# Shaping a minibinder against a bacterial GRAM domain protein

The target is a GRAM domain-containing protein from Bacillales: MVVSLEVGENFLVEKTPANLFKGLEAVGGHLTITDKRLIFKAHKLNIQGGTTEILFSDIASIDKASTLKIIPNRMIVKMKDGKEYKFVVYKRDKLVQLITDQLQ

The starting binder is an 83-residue helical design: NKKNKRIIRILRRMLRILRNALIRVWKKLKKKEKKEAKKKKKKGKKPTKKEEEEEMALMEIILKLFQAISKLTILIKKLKDQQ

Backbone model:
Amino acid sequence: MVVSLEVGENFLVEKTPANLFKGLEAVGGHLTITDKRLIFKAHKLNIQGGTTEILFSDIASIDKASTLKIIPNRMIVKMKDGKEYKFVVYKRDKLVQLITDQLQ
Amino acid sequence: NKKNKRIIRILRRMLRILRNALIRVWKKLKKKEKKEAKKKKKKGKKPTKKEEEEEMALMEIILKLFQAISKLTILIKKLKDQQ
């Protein structure tokens, strides 16, 4: 499961472990952050349905949330079209800052 | 039905166990991060490769606990919907 970069695109974070929530289902995988996009690749076999790509140009905002009100590990990527992607990640504040720095 | 209600009770007990485990592993991870931040501030020491691997291993456990909790939550919902 290799991410192919575009010309001029650079990795910021490679293959950090993450969950992406699809409704109630916590899908395990890895999140890669470049200077242009987020790429989530699920561990599961269906690779075509297991890749989620989010362009920074489509993001309206990034919100933070906590699990059980004490674990500050969730980031919510809110899209300009109203769609939301809910992630559980390690070092959540660092990742939110990295993404926020790219949203211009 | 009564069989589903008994199964749901068992699954809810398992959920409580998993949530408690999640909090315990999270606290262990935060304790390690706090120690490392203190060392960095006072001595300028960065985490070793082994320390980073241990933190990542704890995070992987946390992610798997989320996945298990999610699966149990979905199963409970399915059983409740089978009226």
């Amino acid at each position: 499961m290799v991410v192919s970069l575009e010309v001029g695109e650079n990795f910021l974070v490679e293959k950090t472990p993450a969950n992406l929530f699809k409704g109630l289902e916590a899908v395990g995988g890895h999140l890669t952050i470049t200077d242009k996009r987020l790429i989530f690749k699920a561990h599961k076999l269906n690779i075509q349905g297991g890749t989620t790509e989010i362009l920074f140009s489509d993001i309206a905002s990034i919100d933070k949330a906590s699990t059980l009100k004490i674990i500050p590990n969730r980031m919510i990527v809110k899209m300009k079209d109203g769609k939301e992607y809910k992630f559980v990640v390690y070092k959540r504040d660092k990742l939110v800052q990295l993404i926020t720095d790219q949203l211009q | 039905n009564k069989k589903n209600k008994r199964i749901i009770r068992i699954l809810r007990r398992m959920l409580r166990i998993l949530r408690n485990a999640l909090i315990r592993v999270w606290k262990k991870l935060k304790k390690k991060e706090k120690k490392e931040a203190k060392k960095k501030k006072k001595k300028g020491k960065k985490p070793t490769k082994k320390e980073e691997e241990e933190e990542m291993a704890l995070m992987e456990i946390i992610l798997k606990l989320f996945q298990a909790i999610s699966k149990l939550t979905i199963l409970i919902k399915k059983l409740k919907d089978q009226q």

The site spans target strands and loops. The strands supply Pro17, Ala18, Asn19, Phe21, Glu25 through Gly28, Val88 and Val89, while the loops add Leu24, Thr67, Leu68, Ile70 through Asn73, Tyr90 and Lys91. The binder's first helix lies along the loop around target Ile71, and its second crosses the strands.

Every structure and outcome here comes from computer prediction, with nothing measured in a lab. Each trial makes swaps in the binder and is compared with the parent, the best design so far. Only an improvement replaces the parent.

## Trial 1: Glu33Asp/Leu63His

Binder Glu33, in the first helix, hydrogen-bonds to target Tyr90. Binder Leu63, in the second, nestles among target Pro17, Ala18, Asn19 and Val88. The Glu33Asp/Leu63His variant is predicted to bind less avidly than the parent.

Asp33 keeps its bond and His63 adds new ones to target Pro17 and Asn19, but binder Glu55 and Gln67 each lose one. Burying a polar ring in this largely nonpolar spot may cost more than it returns, though either swap could be responsible.

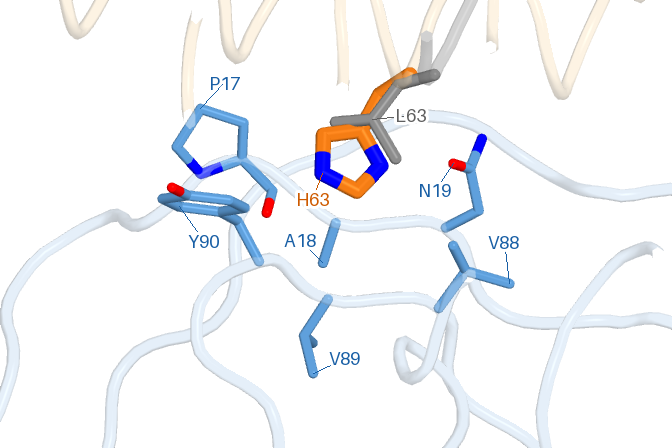
Leu63His beside target Pro17, Asn19 and Val88, with the old side chain gray, the new one orange and target residues blue. In every panel, a dashed line is a polar contact in that particular model; the text goes by what most predictions agree on, which may be fewer bonds.

## Trial 2: Ile62Phe/Gln67Arg/Ile69Met/Thr73Lys

All four sit in the second helix. Binder Gln67 hydrogen-bonds to target Asn19 and touches Ala26, Thr73 grazes target Leu24, and neither isoleucine makes lasting contact. With these swaps included, the binder is predicted to outbind the parent, and all four carry forward.

Phe62 reaches target Ile71 and Asn73. Arg67 keeps the bond to target Asn19 and stretches over Val27 and Gly28. Met69 and Lys73 have no steady partner, so the added reach at 62 and 67 is the likelier explanation.

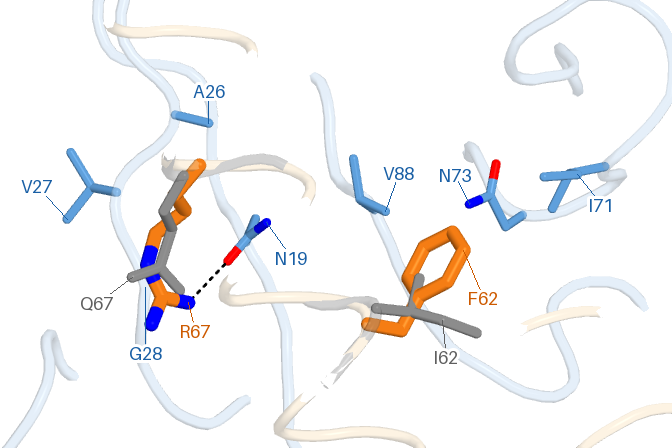
Gln67Arg and Ile62Phe with target Asn19, Val27, Gly28, Ile71 and Asn73.

## Trial 3: Arg67Gln/Ser70Tyr

Binder Arg67 lies across target Asn19 and Ala26 through Gly28, while binder Ser70 hydrogen-bonds to the target backbone at Leu24 and Ala26. With Arg67Gln/Ser70Tyr, the binder is expected to bind less tightly.

Gln67 bonds to the backbone of target Ala26 but covers less of the strand. Tyr70 touches target Phe21, Leu24 and Glu25, giving up serine's backbone bonds. Either loss could matter.

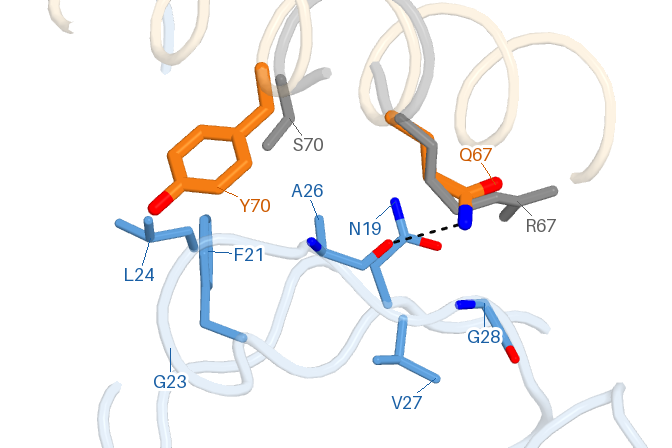
Arg67Gln and Ser70Tyr with target Asn19, Phe21, Leu24 and Ala26.

## Trial 4: Met56Ala

Binder Met56, in the second helix, rests against target Pro17. Following Met56Ala, predicted binding is essentially unaltered.

Alanine only brushes the proline, suggesting that this contact contributes little. The parent keeps Met56.

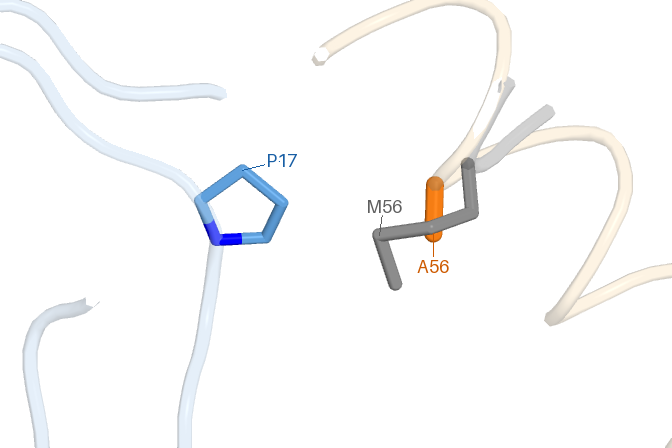
Met56Ala next to target Pro17.

## Trial 5: Met59Val/Glu60Met

Both second-helix residues touch target Pro17, and binder Met59 also meets target Val89 and Tyr90. Judged against the parent, the variant's predicted hold is neither firmer nor looser.

Val59 loses target Val89 but retains Pro17 and Tyr90, and Met60 still meets Pro17. Those surviving nonpolar contacts appear sufficient to match the parent.

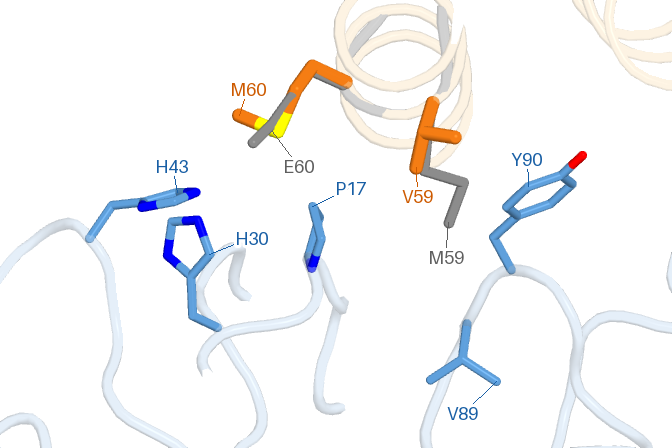
Met59Val and Glu60Met with target Pro17, Val89 and Tyr90.

## Trial 6: Arg19Glu/Glu60Gln

Binder Arg19, in the first helix, leans on target Leu68, and binder Glu60 on target Pro17. In the modelled complex, the Arg19Glu/Glu60Gln variant binds about as favorably as the parent.

Both new residues keep the same partners. These contacts probably use the side chains' carbon stems, leaving the charge at the tip unimportant.

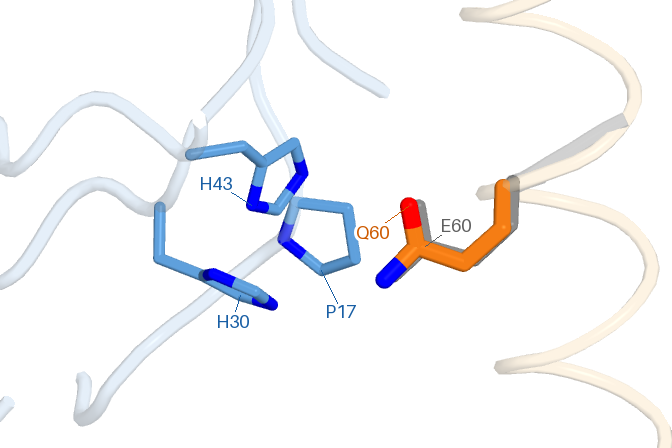
Glu60Gln near target Pro17, His30 and His43.

## Trial 7: Trp26Arg

Binder Trp26, in the first helix, spreads across target Ile71, Pro72 and Tyr90. The Trp26Arg variant is predicted to bind less avidly than the parent.

Arg26 retains only target Ile71, and binder Ile23 and Phe66 also lose contacts. A long, charged side chain may be an awkward neighbor for this nonpolar stretch of loop.

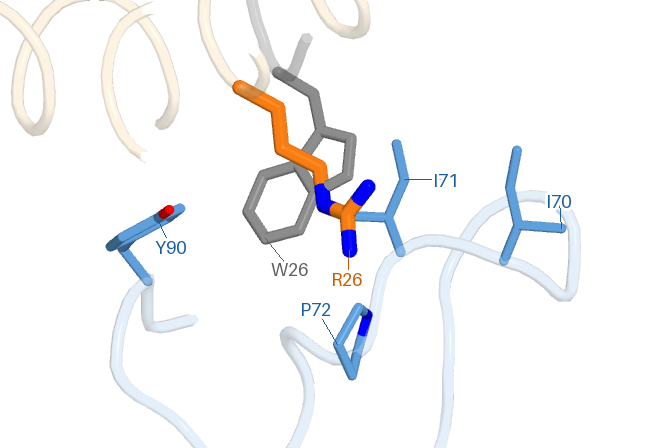
Trp26Arg with target Ile71, Pro72 and Tyr90.

## Trial 8: Glu33Ile/Leu63Val/Ser70Arg/Lys71Arg

Binder Glu33 touches target Lys91, Leu63 fills the spot by target Pro17 and Val88, Ser70 bonds to the target backbone, and Lys71 skims target Glu25. With this set included, the binder is predicted to fall far short of the parent.

The binder shifts its pose. Val63 now meets target Asn19 and Ala26, Ile33 meets target Pro17 and Tyr90, and neither arginine engages firmly. Disturbing Leu63 and Ser70 together plausibly unseats the second helix, although no single swap can be blamed.

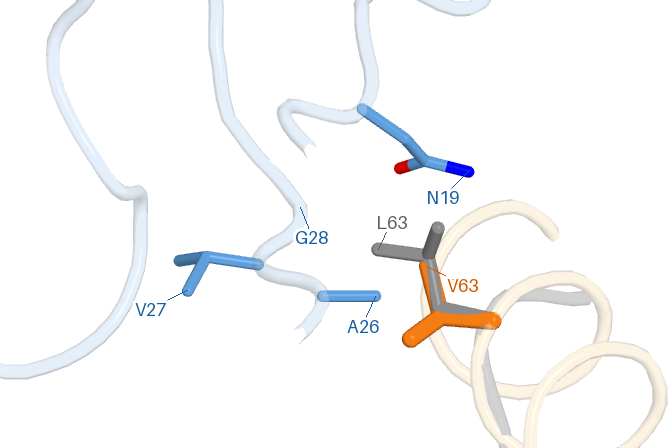
Leu63Val with target Asn19 and Ala26 through Gly28, the old binder laid onto the new pose.

## Trial 9: Lys71Glu

Binder Lys71, in the second helix, makes only glancing contact with target Glu25. With Lys71Glu, the binder is expected to bind less tightly.

Glu71 finds no steady partner, and binder Arg67 lets go of target Val27. Repulsion from target Glu25 is a possible cause, but the contacts do not establish it.

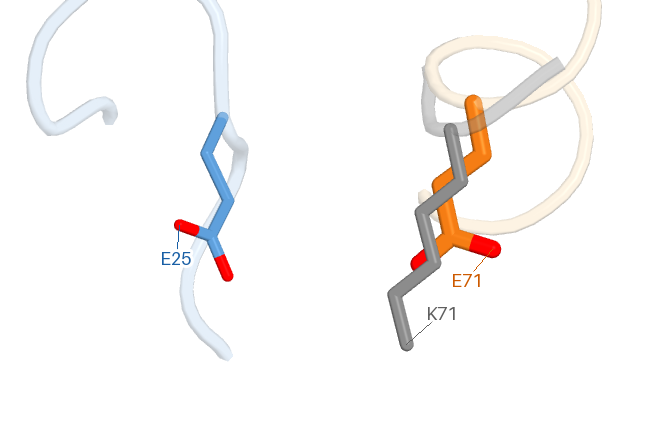
Lys71Glu near target Glu25.

## Trial 10: Met59Phe

Binder Met59 sits against target Pro17, Val89 and Tyr90. Following Met59Phe, predicted binding is enhanced, and this variant becomes the parent.

Phe59 has the same partners, and binder Met56 now reaches target Tyr90 too. A broad, rigid ring probably fits between proline and tyrosine better than methionine or valine does.

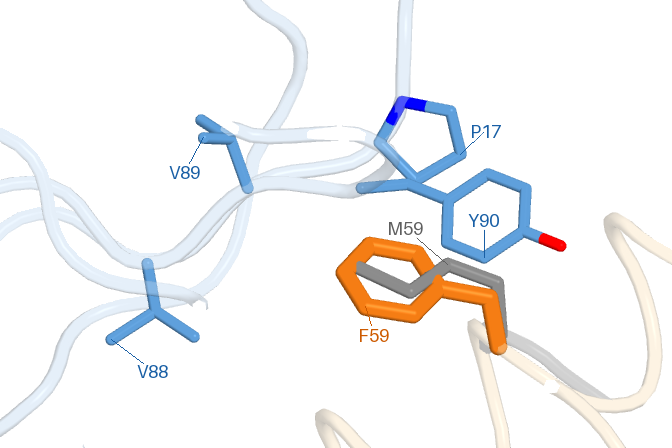
Met59Phe among target Pro17, Val88, Val89 and Tyr90.

## Trial 11: Glu33Trp/Phe59Met

Binder Glu33 touches target Lys91, and binder Phe59 covers target Pro17, Val89 and Tyr90. Judged against the parent, the variant's predicted hold is looser.

Trp33 touches target Tyr90 and Lys91, while Met59 misses target Val89. Undoing the previous gain could explain the result, and the tryptophan does not appear to compensate.

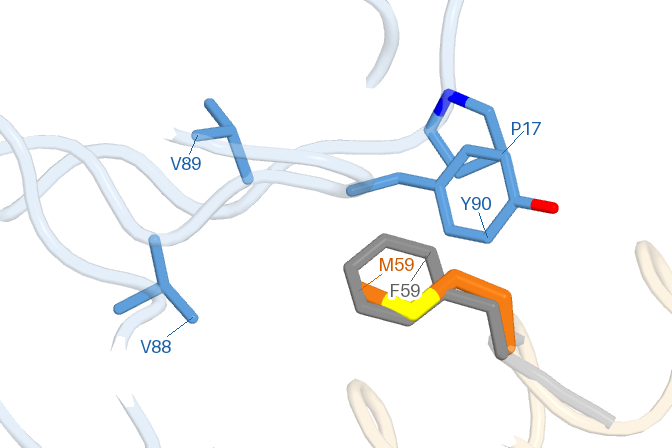
Phe59Met with target Pro17, Val89 and Tyr90.

## Trial 12: Glu55Arg

Binder Glu55, in the second helix, hydrogen-bonds to target Tyr90 and forms a salt bridge with target Lys91. In the modelled complex, the Glu55Arg variant binds about as favorably as the parent.

Arg55 keeps the tyrosine contact and bond, but sets a positive charge near target Lys91, which also loses its bridge to binder Glu36. These bridges seem to add little, though a new bond from binder Glu33 to target Tyr90 may offset their loss.

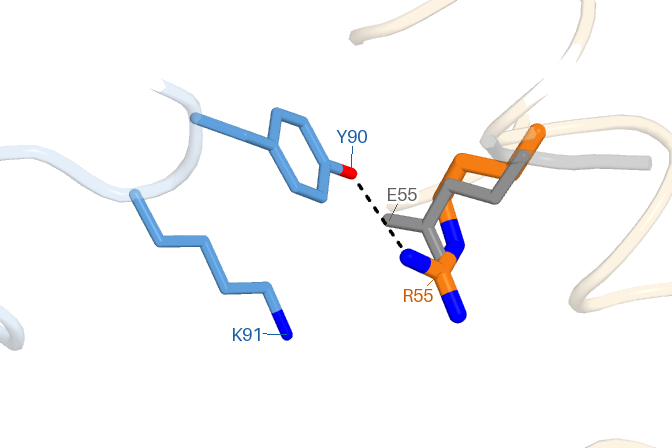
Glu55Arg beside target Tyr90 and Lys91.

## Trial 13: Phe62Leu

Binder Phe62 presses against target Ile71 and Asn73. The Phe62Leu variant is predicted to bind less avidly than the parent.

Leu62 makes no lasting target contact, and the salt bridges to target Lys91 disappear. The ring probably helps by spanning the gap to the loop, which supports a role for it in trial 2.

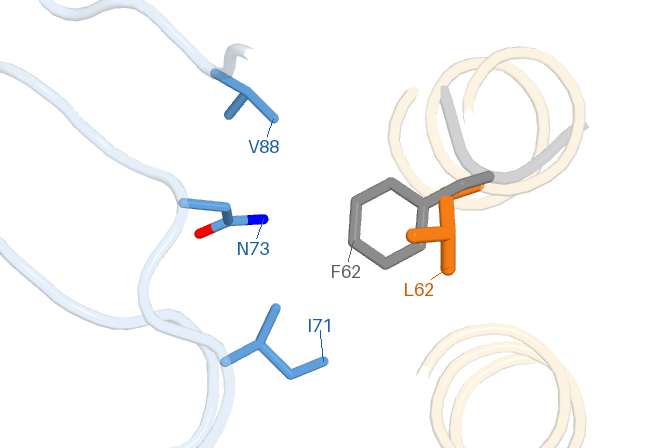
Phe62Leu with target Ile71, Asn73 and Val88.

## Trial 14: Trp26Arg/Glu33Lys

Binder Trp26 lies on target Ile71 and Pro72, and binder Glu33 touches target Lys91. With both swaps included, the binder is predicted to underperform the parent.

Arg26 touches target Pro72 and bonds to the backbone of Lys69, while Lys33 only grazes target Asp93. The first helix loses contacts with target Leu68 and Tyr90. As in trial 7, arginine may unsettle this helix, though Lys33 could contribute.

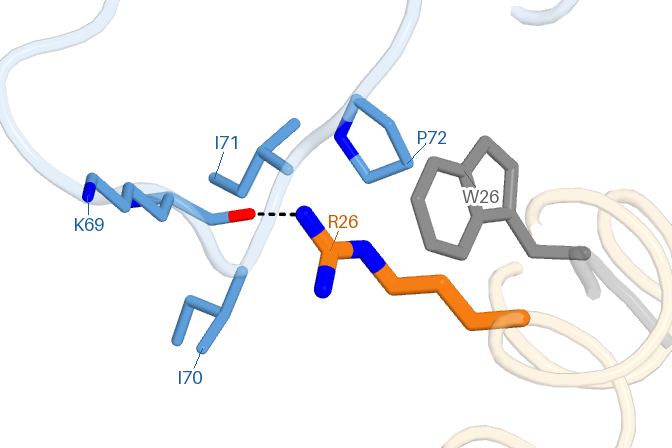
Trp26Arg along target Lys69, Ile70, Ile71 and Pro72.

## Trial 15: Leu22Arg/Phe62Ile/Phe66Glu/Arg67Ser

Binder Leu22 brushes the target loop around Leu68, and Phe62 meets target Ile71 and Asn73. Binder Phe66 touches target Phe21, Ala26, Thr67, Arg74 and Val88, and Arg67 bonds to target Asn19. With all four swaps, the binder is expected to bind about as tightly.

Arg22 and Ile62 both touch target Ile71. Glu66 takes over the bond to target Asn19, and Ser67 bonds to the backbone of target Ala26. These polar contacts may balance the lost packing, but the individual effects cannot be separated.

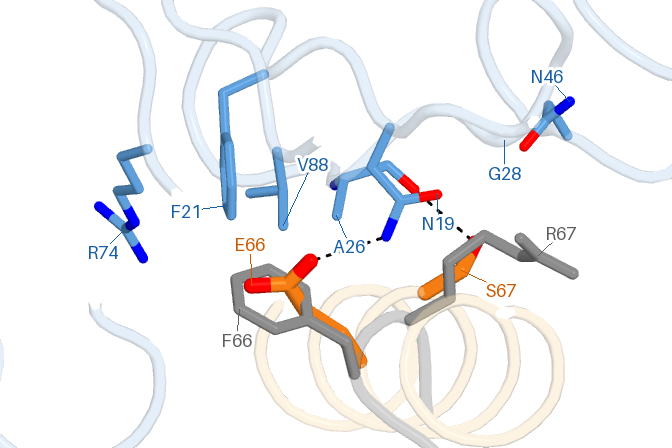
Phe66Glu and Arg67Ser with target Asn19, Phe21 and Ala26.

## Trial 16: Arg19Glu

Binder Arg19 rests on target Leu68. Following Arg19Glu alone, predicted binding is essentially unaltered.

Glu19 keeps that contact. In agreement with trial 6, this position seems indifferent to the sign of its charge.

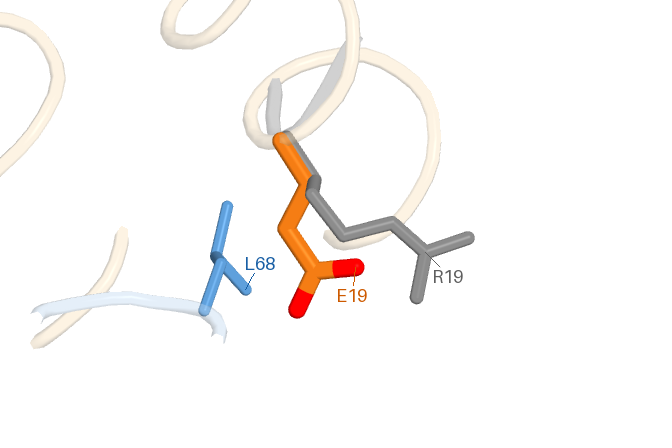
Arg19Glu beside target Leu68.

## Trial 17: Leu22Phe/Glu55Asp/Phe66Tyr/Lys71Glu

Binder Leu22 skims the target loop, Glu55 engages target Tyr90 and Lys91, Phe66 lies among target Phe21, Thr67 and Val88, and Lys71 sits near target Lys44. Judged against the parent, the variant's predicted hold is looser.

Phe22 settles against target Thr67, Leu68 and Ile71, and Tyr66 bonds to target Thr67. However, the shorter Asp55 hardly reaches target Tyr90, and Glu71 has no partner. Lys71Glu was unfavorable alone, so it may account for much of the drop.

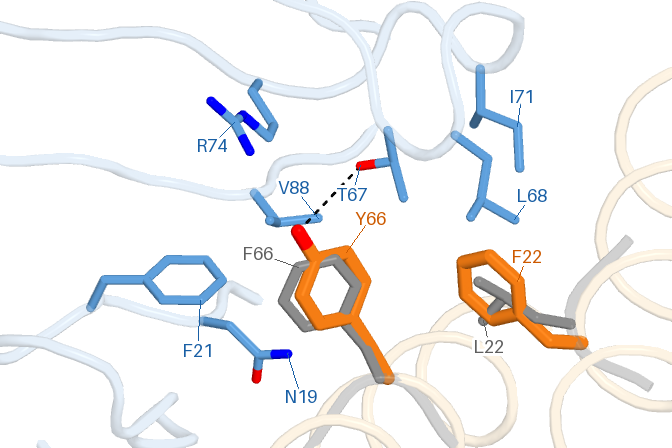
Phe66Tyr and Leu22Phe with target Phe21, Thr67, Leu68 and Ile71.

## Trial 18: Trp26Gly/Phe66Asp

Binder Trp26 covers target Ile71 and Pro72, and binder Phe66 touches target Phe21, Ala26, Thr67, Arg74 and Val88. In the modelled complex, the Trp26Gly/Phe66Asp variant binds more favorably than the parent and replaces it.

Asp66 hydrogen-bonds to target Asn19, as Glu66 did, and still touches Phe21. Gly26 scarcely contacts the target, but binder Ile23 now meets target Ile70, and binder Lys30 bonds to that residue's backbone and touches Pro72. Removing bulk may let the loop settle against the helix, which the long Arg26 would not allow. Neither swap is tested alone, so the credit stays with the pair.

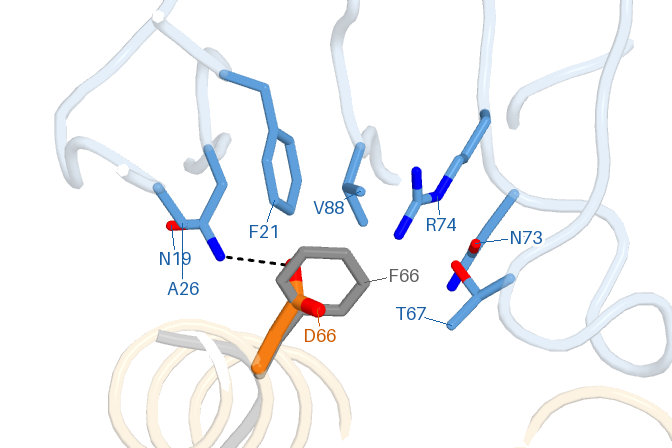
Phe66Asp with target Asn19, Phe21, Thr67 and Arg74.

## Trial 19: Ile23Leu/Leu63Phe

Binder Ile23 touches target Leu68 and Ile70, while binder Leu63 sits among target Pro17, Ala18, Asn19 and Val88. The Ile23Leu/Leu63Phe variant is predicted to bind far less avidly than the parent.

Leu23 keeps the same partners. Phe63 adds target Val89, but binder Phe59 loses target Pro17 and Val88. The two rings probably crowd each other, although Ile23Leu cannot be ruled out.

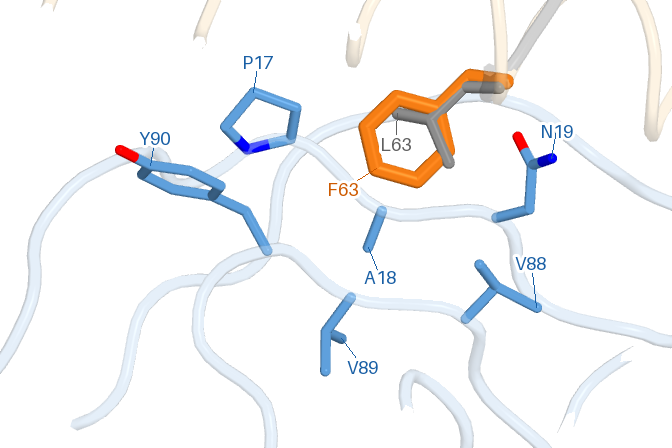
Leu63Phe among target Pro17, Asn19, Val88 and Val89.

## The final design

The best design overall comes from trial 18: NKKNKRIIRILRRMLRILRNALIRVGKKLKKKEKKEAKKKKKKGKKPTKKEEEEEMALFEIFLKLDRAMSKLKILIKKLKDQQ

It carries Trp26Gly/Met59Phe/Ile62Phe/Phe66Asp/Gln67Arg/Ile69Met/Thr73Lys. It is predicted to bind far better than the starting design, and its interface is modelled with confidence.

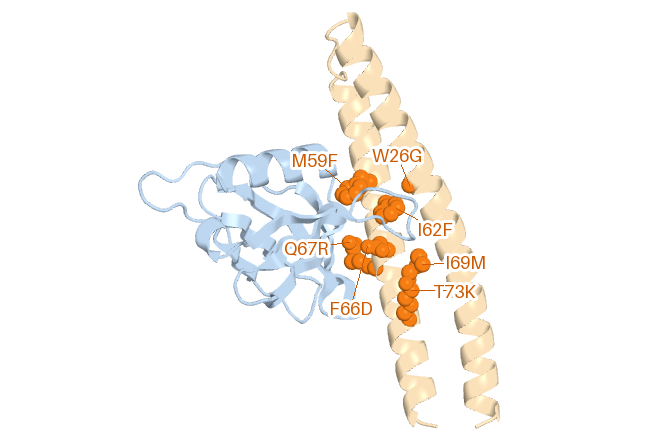
The final complex, with the target pale blue, the binder pale orange and side chains that differ from the start as orange spheres.

## What this target wants

The predictions favor a nonpolar core on the second helix. Binder Phe59 covers target Pro17, Val88, Val89 and Tyr90, and Phe62 reaches the loop at target Ile71 and Asn73. Single swaps support an aromatic ring at both positions. Beside them, binder position 63 appears to want leucine, since every variant with histidine, valine or phenylalanine there fares worse, though always with other swaps present.

Further along, the favored design turns polar. Binder Asp66 and Arg67 hydrogen-bond to target Asn19, and the small Ser70 bonds to the target backbone at Leu24 and Ala26. On the first helix, binder Ile23 and Lys30 hold the target loop from Leu68 to Pro72, with glycine at 26 favored in combination with Asp66.

Binder positions 19, 56 and 60 look tolerant, and 55 accepts a long side chain of either charge that reaches target Tyr90. The predictions argue against arginine at binder position 26, glutamate at 71 and leucine at 62, and more tentatively against bulky side chains at 63 and 70.